The target is the hydrogenase maturation factor HypA from Halieaceae.

Target sequence: MHEVALCQSLVDIIRDQQRARGFKRARRVFVEVGVLGHVDPHALSFAFDVEAQGSPAEGAELVIEEIEGRAWCMDCSELVTVMRRGDPCPGCGGFGMIVEQGDELRLKELEVV

Starting minibinder sequence: FRSEAEFRRYLARAGIDVDREVEERRRRRDASGGPYPYNAIRFNLNLTALARLRARNPRIHRRALRLLAQ

Computed backbone of the complex, before any changes:
């Protein structure tokens, strides 16, 4: 469900970019998926293929790069790498962390023709 | 909104940095000496934030998309 809404917004962007730039279609769409977010890359790819039907993005390859989680540990006063939502700080085992990176989906590039 | 600048600040607070997106494209175009010459369009756009905006206020979302397409 979250993946469908994300793909709807992504296809809207591609449609508006086509209108502005005049390209025929998107060939590849590059996104970054944060590992701490609530987005499953497999589900995202499936939803993208479905939502892109009938649009300039139809048939385009969704290229996903997974981005590691980075969080400021208040107890350690340093940035740490966190591999999964809910994992403790690898340095101290605490949970007093503020996510700095890895909880968002980002559009990075459209390859067009 | 009273101005495009106010709208852009609103979007930035929501996680959508239109100024950065448009400025990066302008910088690349100036370096190439002309119109955007490549078959690749570069972004650093928070889709999570944009999708939330779409759900919360579709009209503002459409305005944001038009601004992002410049």

Every structure and outcome described here is computed rather than measured.

## Design 1

What do Ile41Lys, Leu45Phe, Asn46Gln and Arg54Glu do together to the starting binder?

Result: Predicted affinity is far lower, and the start remains the running best. No reliable binding pose emerges. In the start, binder Ile41 and Leu45 pair through their backbones with the target's Leu110 and Leu107, Asn46 hydrogen-bonds to target Glu104, and Arg54 forms a salt bridge with target Asp12. A glutamate there might repel Asp12, but no edit can be singled out.

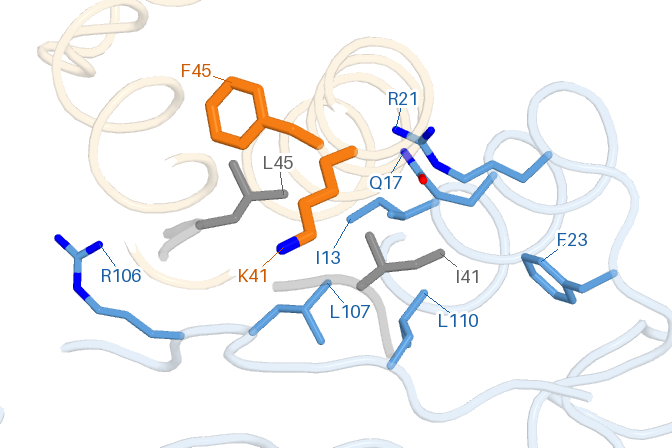
Ile41Lys and Leu45Phe, overlaid on the earlier pose near target Arg21, Phe23, Leu107 and Leu110, with old side chains gray, new ones orange and target residues blue. Only one of the repeated predictions is pictured each time, with dashes for its possible hydrogen bonds; the text follows the consensus of the predictions, so the two can differ.

## Design 2

How does the binder's second strand respond to Arg42Pro?

Result: Predicted affinity is about the same, so the edit is not kept. Arg42 rests against the target's Glu109, whereas proline only grazes target Lys108. Binder Arg28 gains a salt bridge with Glu109, which may compensate.

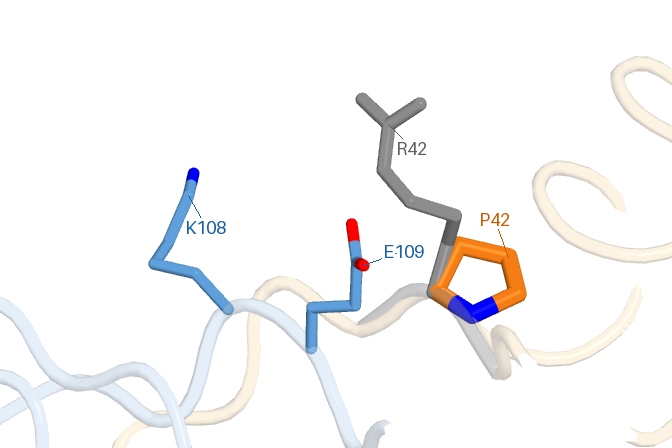
Arg42Pro beside target Lys108 and Glu109.

## Design 3

What happens with His61Tyr, in the binder's third helix?

Result: The edit is expected to enhance affinity, and this design becomes the running best. Histidine simply lies against the target's Asp12. Tyrosine hydrogen-bonds to both Ser9 and Asp12 and packs against Ser9, so its longer reach and hydroxyl probably suit this polar patch of target helix.

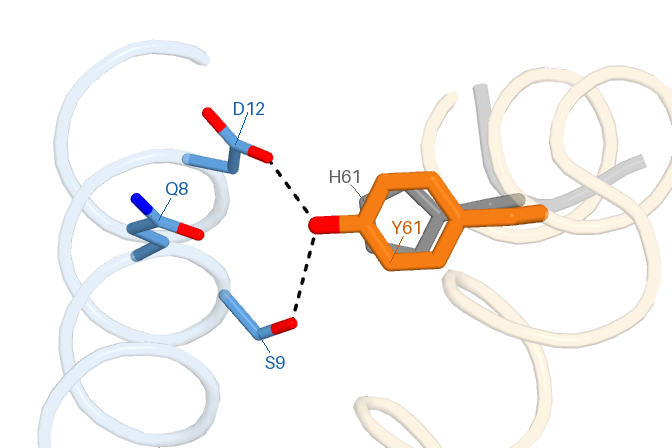
His61Tyr with target Gln8, Ser9 and Asp12.

## Design 4

With Tyr61 in place, what comes of Asn39Gly, Ala51Gly, Arg54Lys and Arg62Lys?

Result: Predicted affinity hardly moves, and the running best stands. The glycines give up packing against the target's Val112 and Leu6, though Gly39 keeps its backbone hydrogen bond to Val112. Binder Lys54 still hydrogen-bonds to target Gln8, and position 62 has no lasting contact before or after.

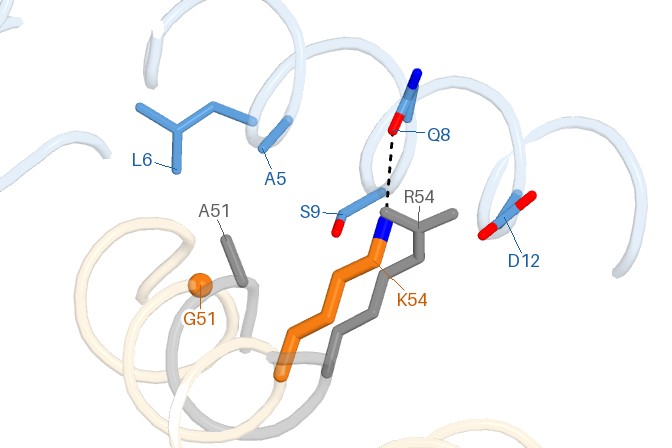
Arg54Lys and Ala51Gly near target Leu6, Gln8, Ser9 and Asp12.

## Design 5

Does Tyr38Gly, in a binder loop, make a difference?

Result: There is essentially no change in predicted affinity, and the edit is set aside. Neither residue holds a steady contact with the target, so the ring appears dispensable.

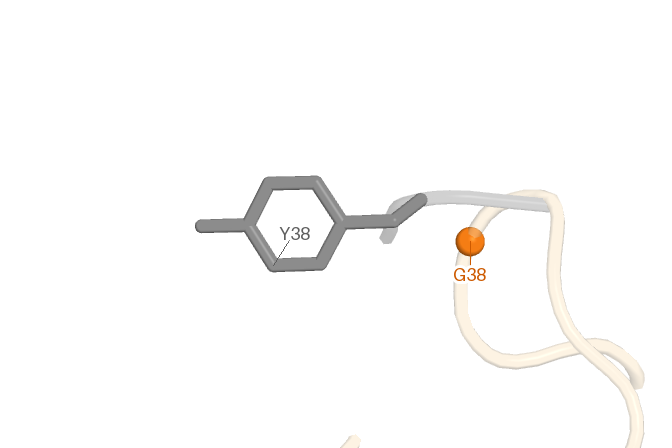
Tyr38Gly, with no target residue near enough to draw.

## Design 6

What about Val22Ile, in the binder's first strand?

Result: Predicted affinity stays level, leaving the running best unchanged. Neither side chain engages the target consistently. Elsewhere, binder Arg62 gains a salt bridge with target Asp12, without evident benefit.

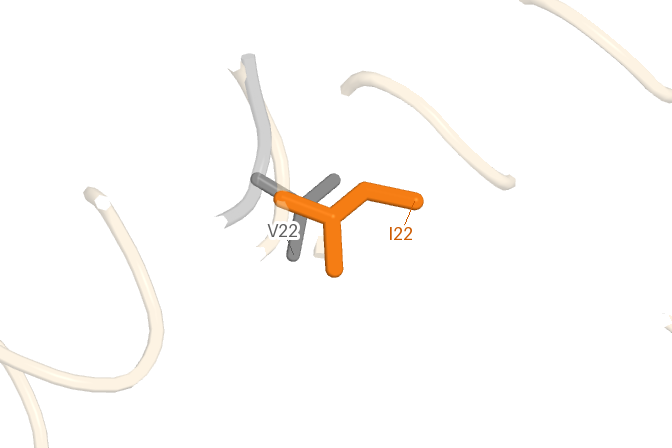
Val22Ile, with no target residue close enough to show.

## Design 7

What does Leu47Arg do in the binder's second helix?

Result: It is expected to reduce affinity sharply and is dropped. Leu47 nestles among the target's Leu10, Leu105 and Leu107 and forms a backbone hydrogen bond with Leu105. With arginine, the complex cannot be modelled reliably, probably because a long, charged side chain is costly to bury among leucines.

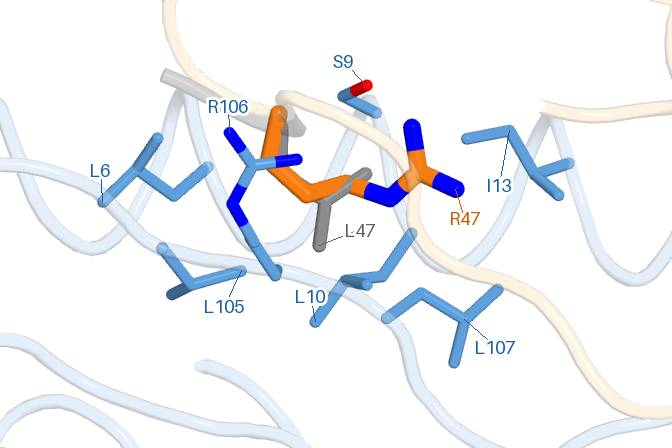
Leu47Arg among target Leu6, Leu10, Leu105 and Leu107.

## Design 8

How do Asn39Asp, Asn46Lys, Thr48Glu and Arg54Asn fare as a set?

Result: Predicted affinity is much lower, and none is carried forward. The model finds no convincing pose. In the running best, these binder positions hydrogen-bond to the target's Val112, Glu104, Leu105 and Gln8, respectively. Disturbing Asn46 and Thr48 could loosen the region around Leu47, but the individual effects are unknown.

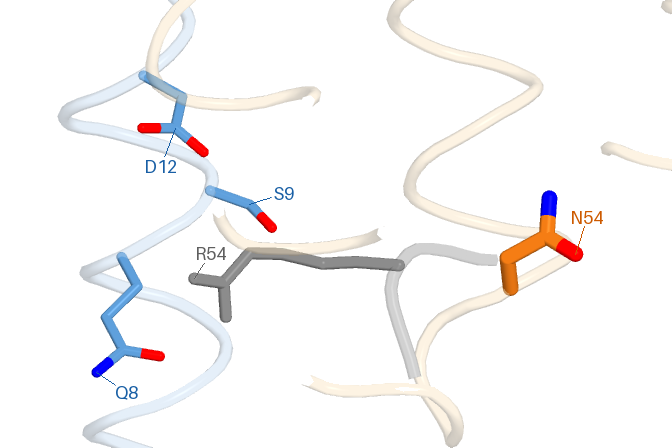
Arg54Asn, overlaid on the earlier pose near target Gln8, Ser9 and Asp12.

## Design 9

What follows from editing a continuous binder stretch with Asn44Ser, Leu45Met, Asn46Arg and Leu47Glu?

Result: The set is expected to reduce affinity greatly, so the running best holds. No dependable pose remains. The original stretch runs along the target strand from Glu104 to Lys108, with binder Asn44 hydrogen-bonding to Arg106 and Lys108. Given design 7, the charge at position 47 is a plausible cause, though it is not isolated here.

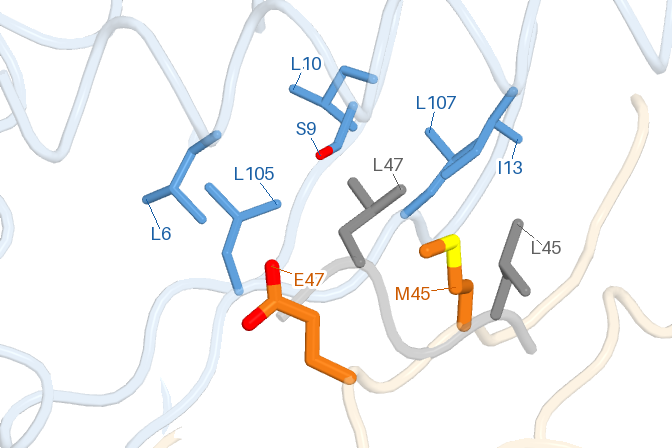
Leu45Met and Leu47Glu near target Leu10, Ile13, Leu105 and Leu107.

## Design 10

What is the combined effect of Ala40Arg, Ile41Lys, Phe43Tyr and Asn44Arg?

Result: Predicted affinity is roughly unchanged, and the edits are not adopted. Binder Arg40 gains salt bridges with target Glu109 and Glu111, and Tyr43 keeps most of phenylalanine's packing while hydrogen-bonding to target Gln17. Meanwhile, Lys41 trades packing on target Arg21 and Phe23 for Val112, and Arg44 loses asparagine's side-chain hydrogen bonds. The backbone pairing survives, and gains and losses may cancel.

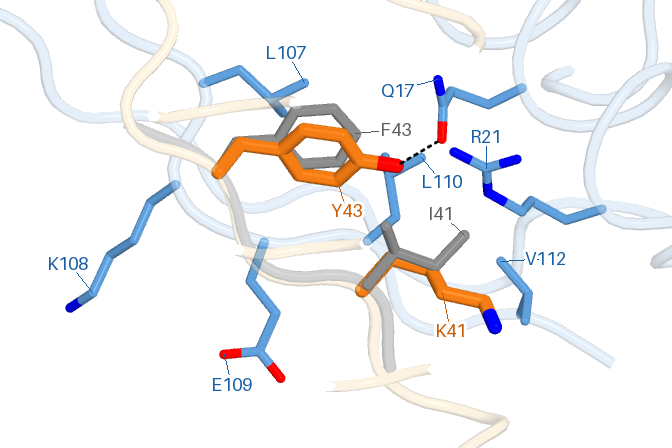
Phe43Tyr and Ile41Lys with target Gln17, Arg21, Glu109, Leu110 and Val112.

## Design 11

What does the aromatic edit Leu47Tyr bring?

Result: Predicted affinity is far lower, and leucine stays. Tyrosine touches more of the target, adding Leu6, Val31 and Arg106 while losing Leu10. However, binder Thr48 loses its backbone pairing with target Leu105, and Tyr61 its hydrogen bond to target Ser9. The bulky, polar-tipped ring seems to fit the pocket poorly and displace other binder residues.

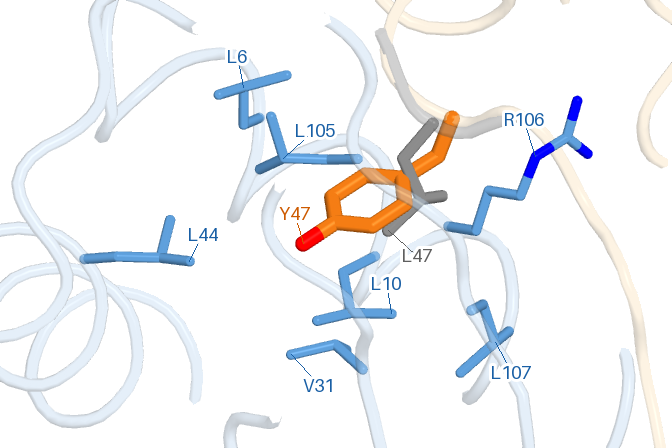
Leu47Tyr among target Leu6, Leu10, Val31, Leu105 and Leu107.

## Design 12

How does Leu45Ile, in the loop before the binder's second helix, compare?

Result: No real shift in affinity is predicted, so the edit is left out. Isoleucine preserves packing on target Ile13 and the backbone bond to Leu107, and adds packing on Leu107. Binder Phe43 and Leu65 lose touch with Ile13, perhaps offsetting that gain.

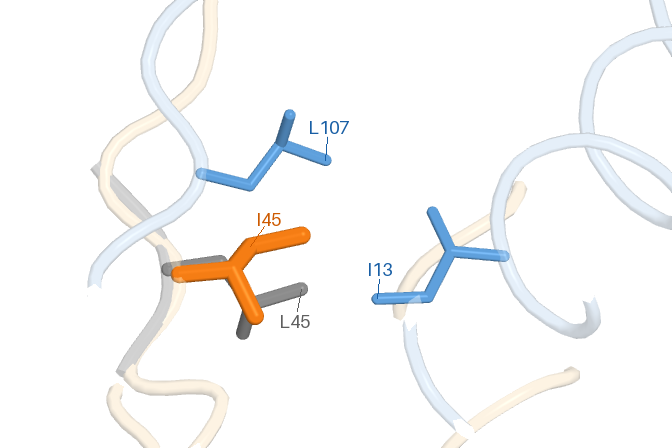
Leu45Ile beside target Ile13 and Leu107.

## Design 13

What happens when Arg54Ala shortens a side chain in the binder's second helix?

Result: Predicted affinity is much the same, and the running best is retained. Arginine's hydrogen bond and packing with target Gln8 disappear, and alanine merely brushes Ser9. Those contacts apparently contribute little.

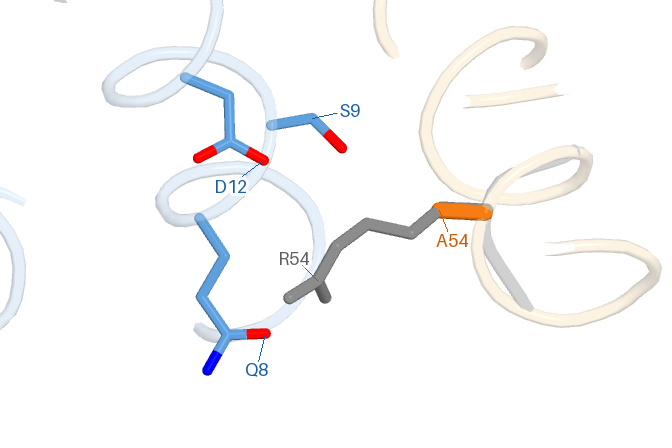
Arg54Ala near target Gln8, Ser9 and Asp12.

## Design 14

Where do Arg42Glu, Phe43Gln, Asn46Asp and Leu65Ile take the binder?

Result: They are expected to reduce affinity substantially and are discarded. Binder Gln43 lacks phenylalanine's packing on target Ile13, Lys108 and Glu109. Asp46 loses the hydrogen bond to target Glu104, possibly through charge repulsion, and binder Thr48 lets go of target Leu105. Position 42 remains peripheral, while Ile65 adds contact with target Asp16. The losses at 43 and 46 are likely contributors, but neither is tested alone.

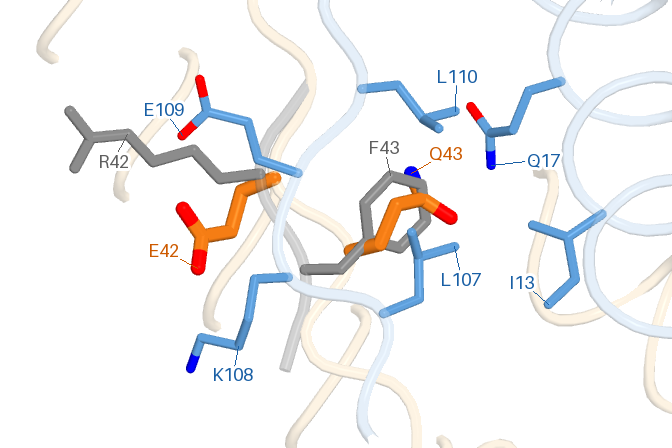
Phe43Gln and Arg42Glu near target Ile13, Gln17, Lys108 and Glu109.

## Design 15

What does Leu65Phe do in the binder's third helix?

Result: Predicted affinity is lower, so Leu65 remains. Phenylalanine keeps leucine's contacts with target Asp12 and Ile13 and also reaches Asp16. The contacts do not explain the decline, although a large nonpolar ring may sit poorly between acidic side chains.

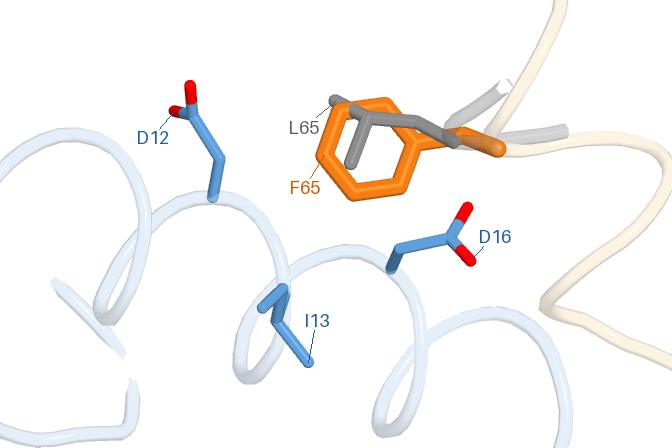
Leu65Phe against target Asp12, Ile13 and Asp16.

## Design 16

What comes of combining Arg8Lys, Glu24Ile, Tyr38Gly and Asn39Met?

Result: Predicted affinity is higher, and all the edits pass into the new running best. Binder Met39 keeps asparagine's backbone bond and packing with target Val112, and its flexible, nonpolar side chain also reaches target Arg21. Positions 8 and 24 make no steady contact, and Gly38, neutral alone in design 5, only skims target Val112 and Val113. Met39 is a reasonable explanation, but its effect is not isolated.

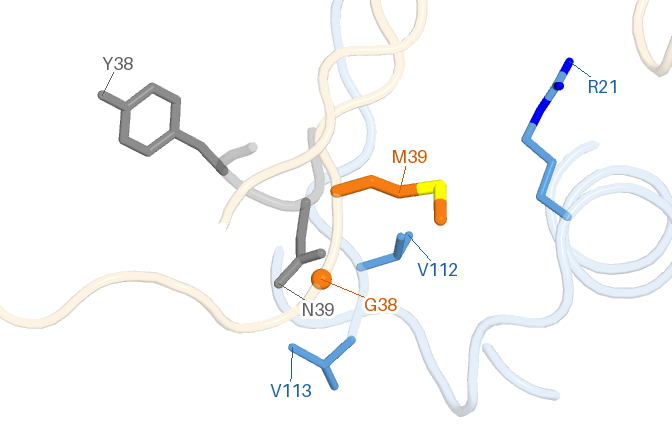
Asn39Met and Tyr38Gly near target Arg21, Val112 and Val113.

## Design 17

On this new background, does the loop edit Pro37Lys matter?

Result: Predicted affinity holds steady, and the edit is not taken up. Proline has no persistent target contact, and lysine scarcely reaches the target's terminal Val113.

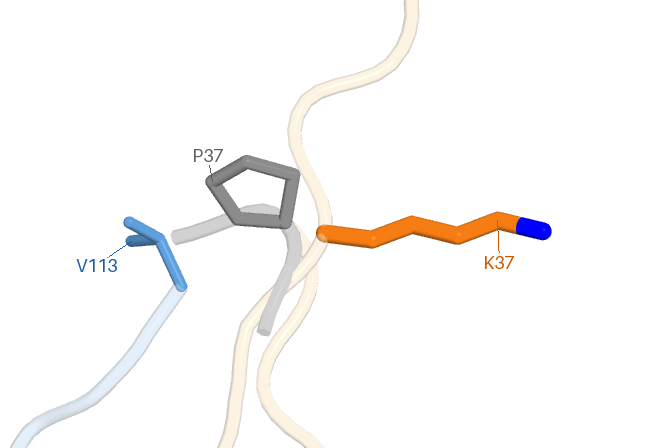
Pro37Lys near target Val113.

## Design 18

How does the binder respond to Leu45Trp?

Result: The edit is expected to reduce affinity, and the running best stands. Tryptophan keeps the backbone bond to target Leu107 and the contact with Ile13, but no longer packs on Leu107. Binder Leu50 also loses Ile13. Since isoleucine is tolerated here, tryptophan is probably too bulky.

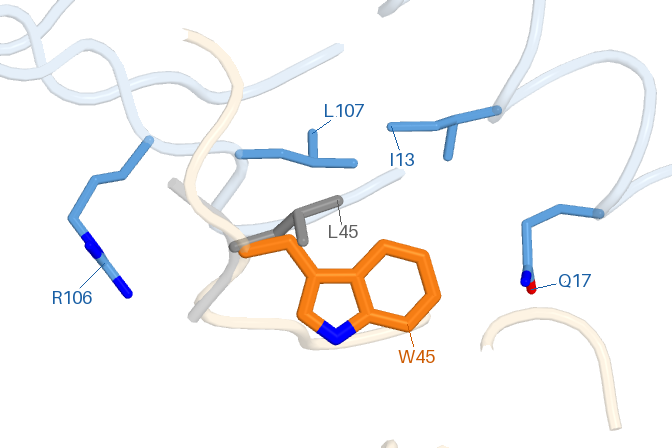
Leu45Trp near target Ile13, Gln17, Arg106 and Leu107.

## What the predictions favor

The overall best is design 16, which carries Arg8Lys, Glu24Ile, Tyr38Gly, Asn39Met and His61Tyr. Its predicted affinity is far higher than the start's, and its interface is confidently modelled.

Final sequence: FRSEAEFKRYLARAGIDVDREVEIRRRRRDASGGPYPGMAIRFNLNLTALARLRARNPRIYRRALRLLAQ

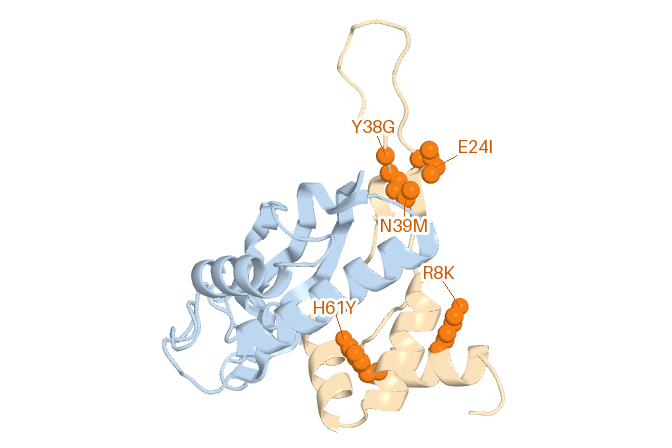
The final complex, with the target pale blue, the binder pale orange and side chains that differ from the start as orange spheres.

The predictions favor a binder whose residues 39 to 48 pair through their backbones with the target strand from Leu105 to Val112, while nonpolar side chains fill the space between that strand and the neighboring target helix. Position 47 favors leucine among the target's leucines, and position 45 leucine or isoleucine beside target Ile13. An aromatic ring at 43 and asparagine at 46, facing target Glu104, look worth keeping, though that evidence comes from combined edits.

On the target helix, the predictions favor tyrosine at binder position 61, hydrogen-bonding to Ser9 and Asp12, and leucine at 65. Methionine at 39 may help by reaching target Arg21 and Val112. Binder positions 22, 37, 38, 42 and 54 tolerate the single edits tried there. The things to avoid are charge or an aromatic ring at 47, tryptophan at 45 and phenylalanine at 65, even where a larger side chain touches more of the target.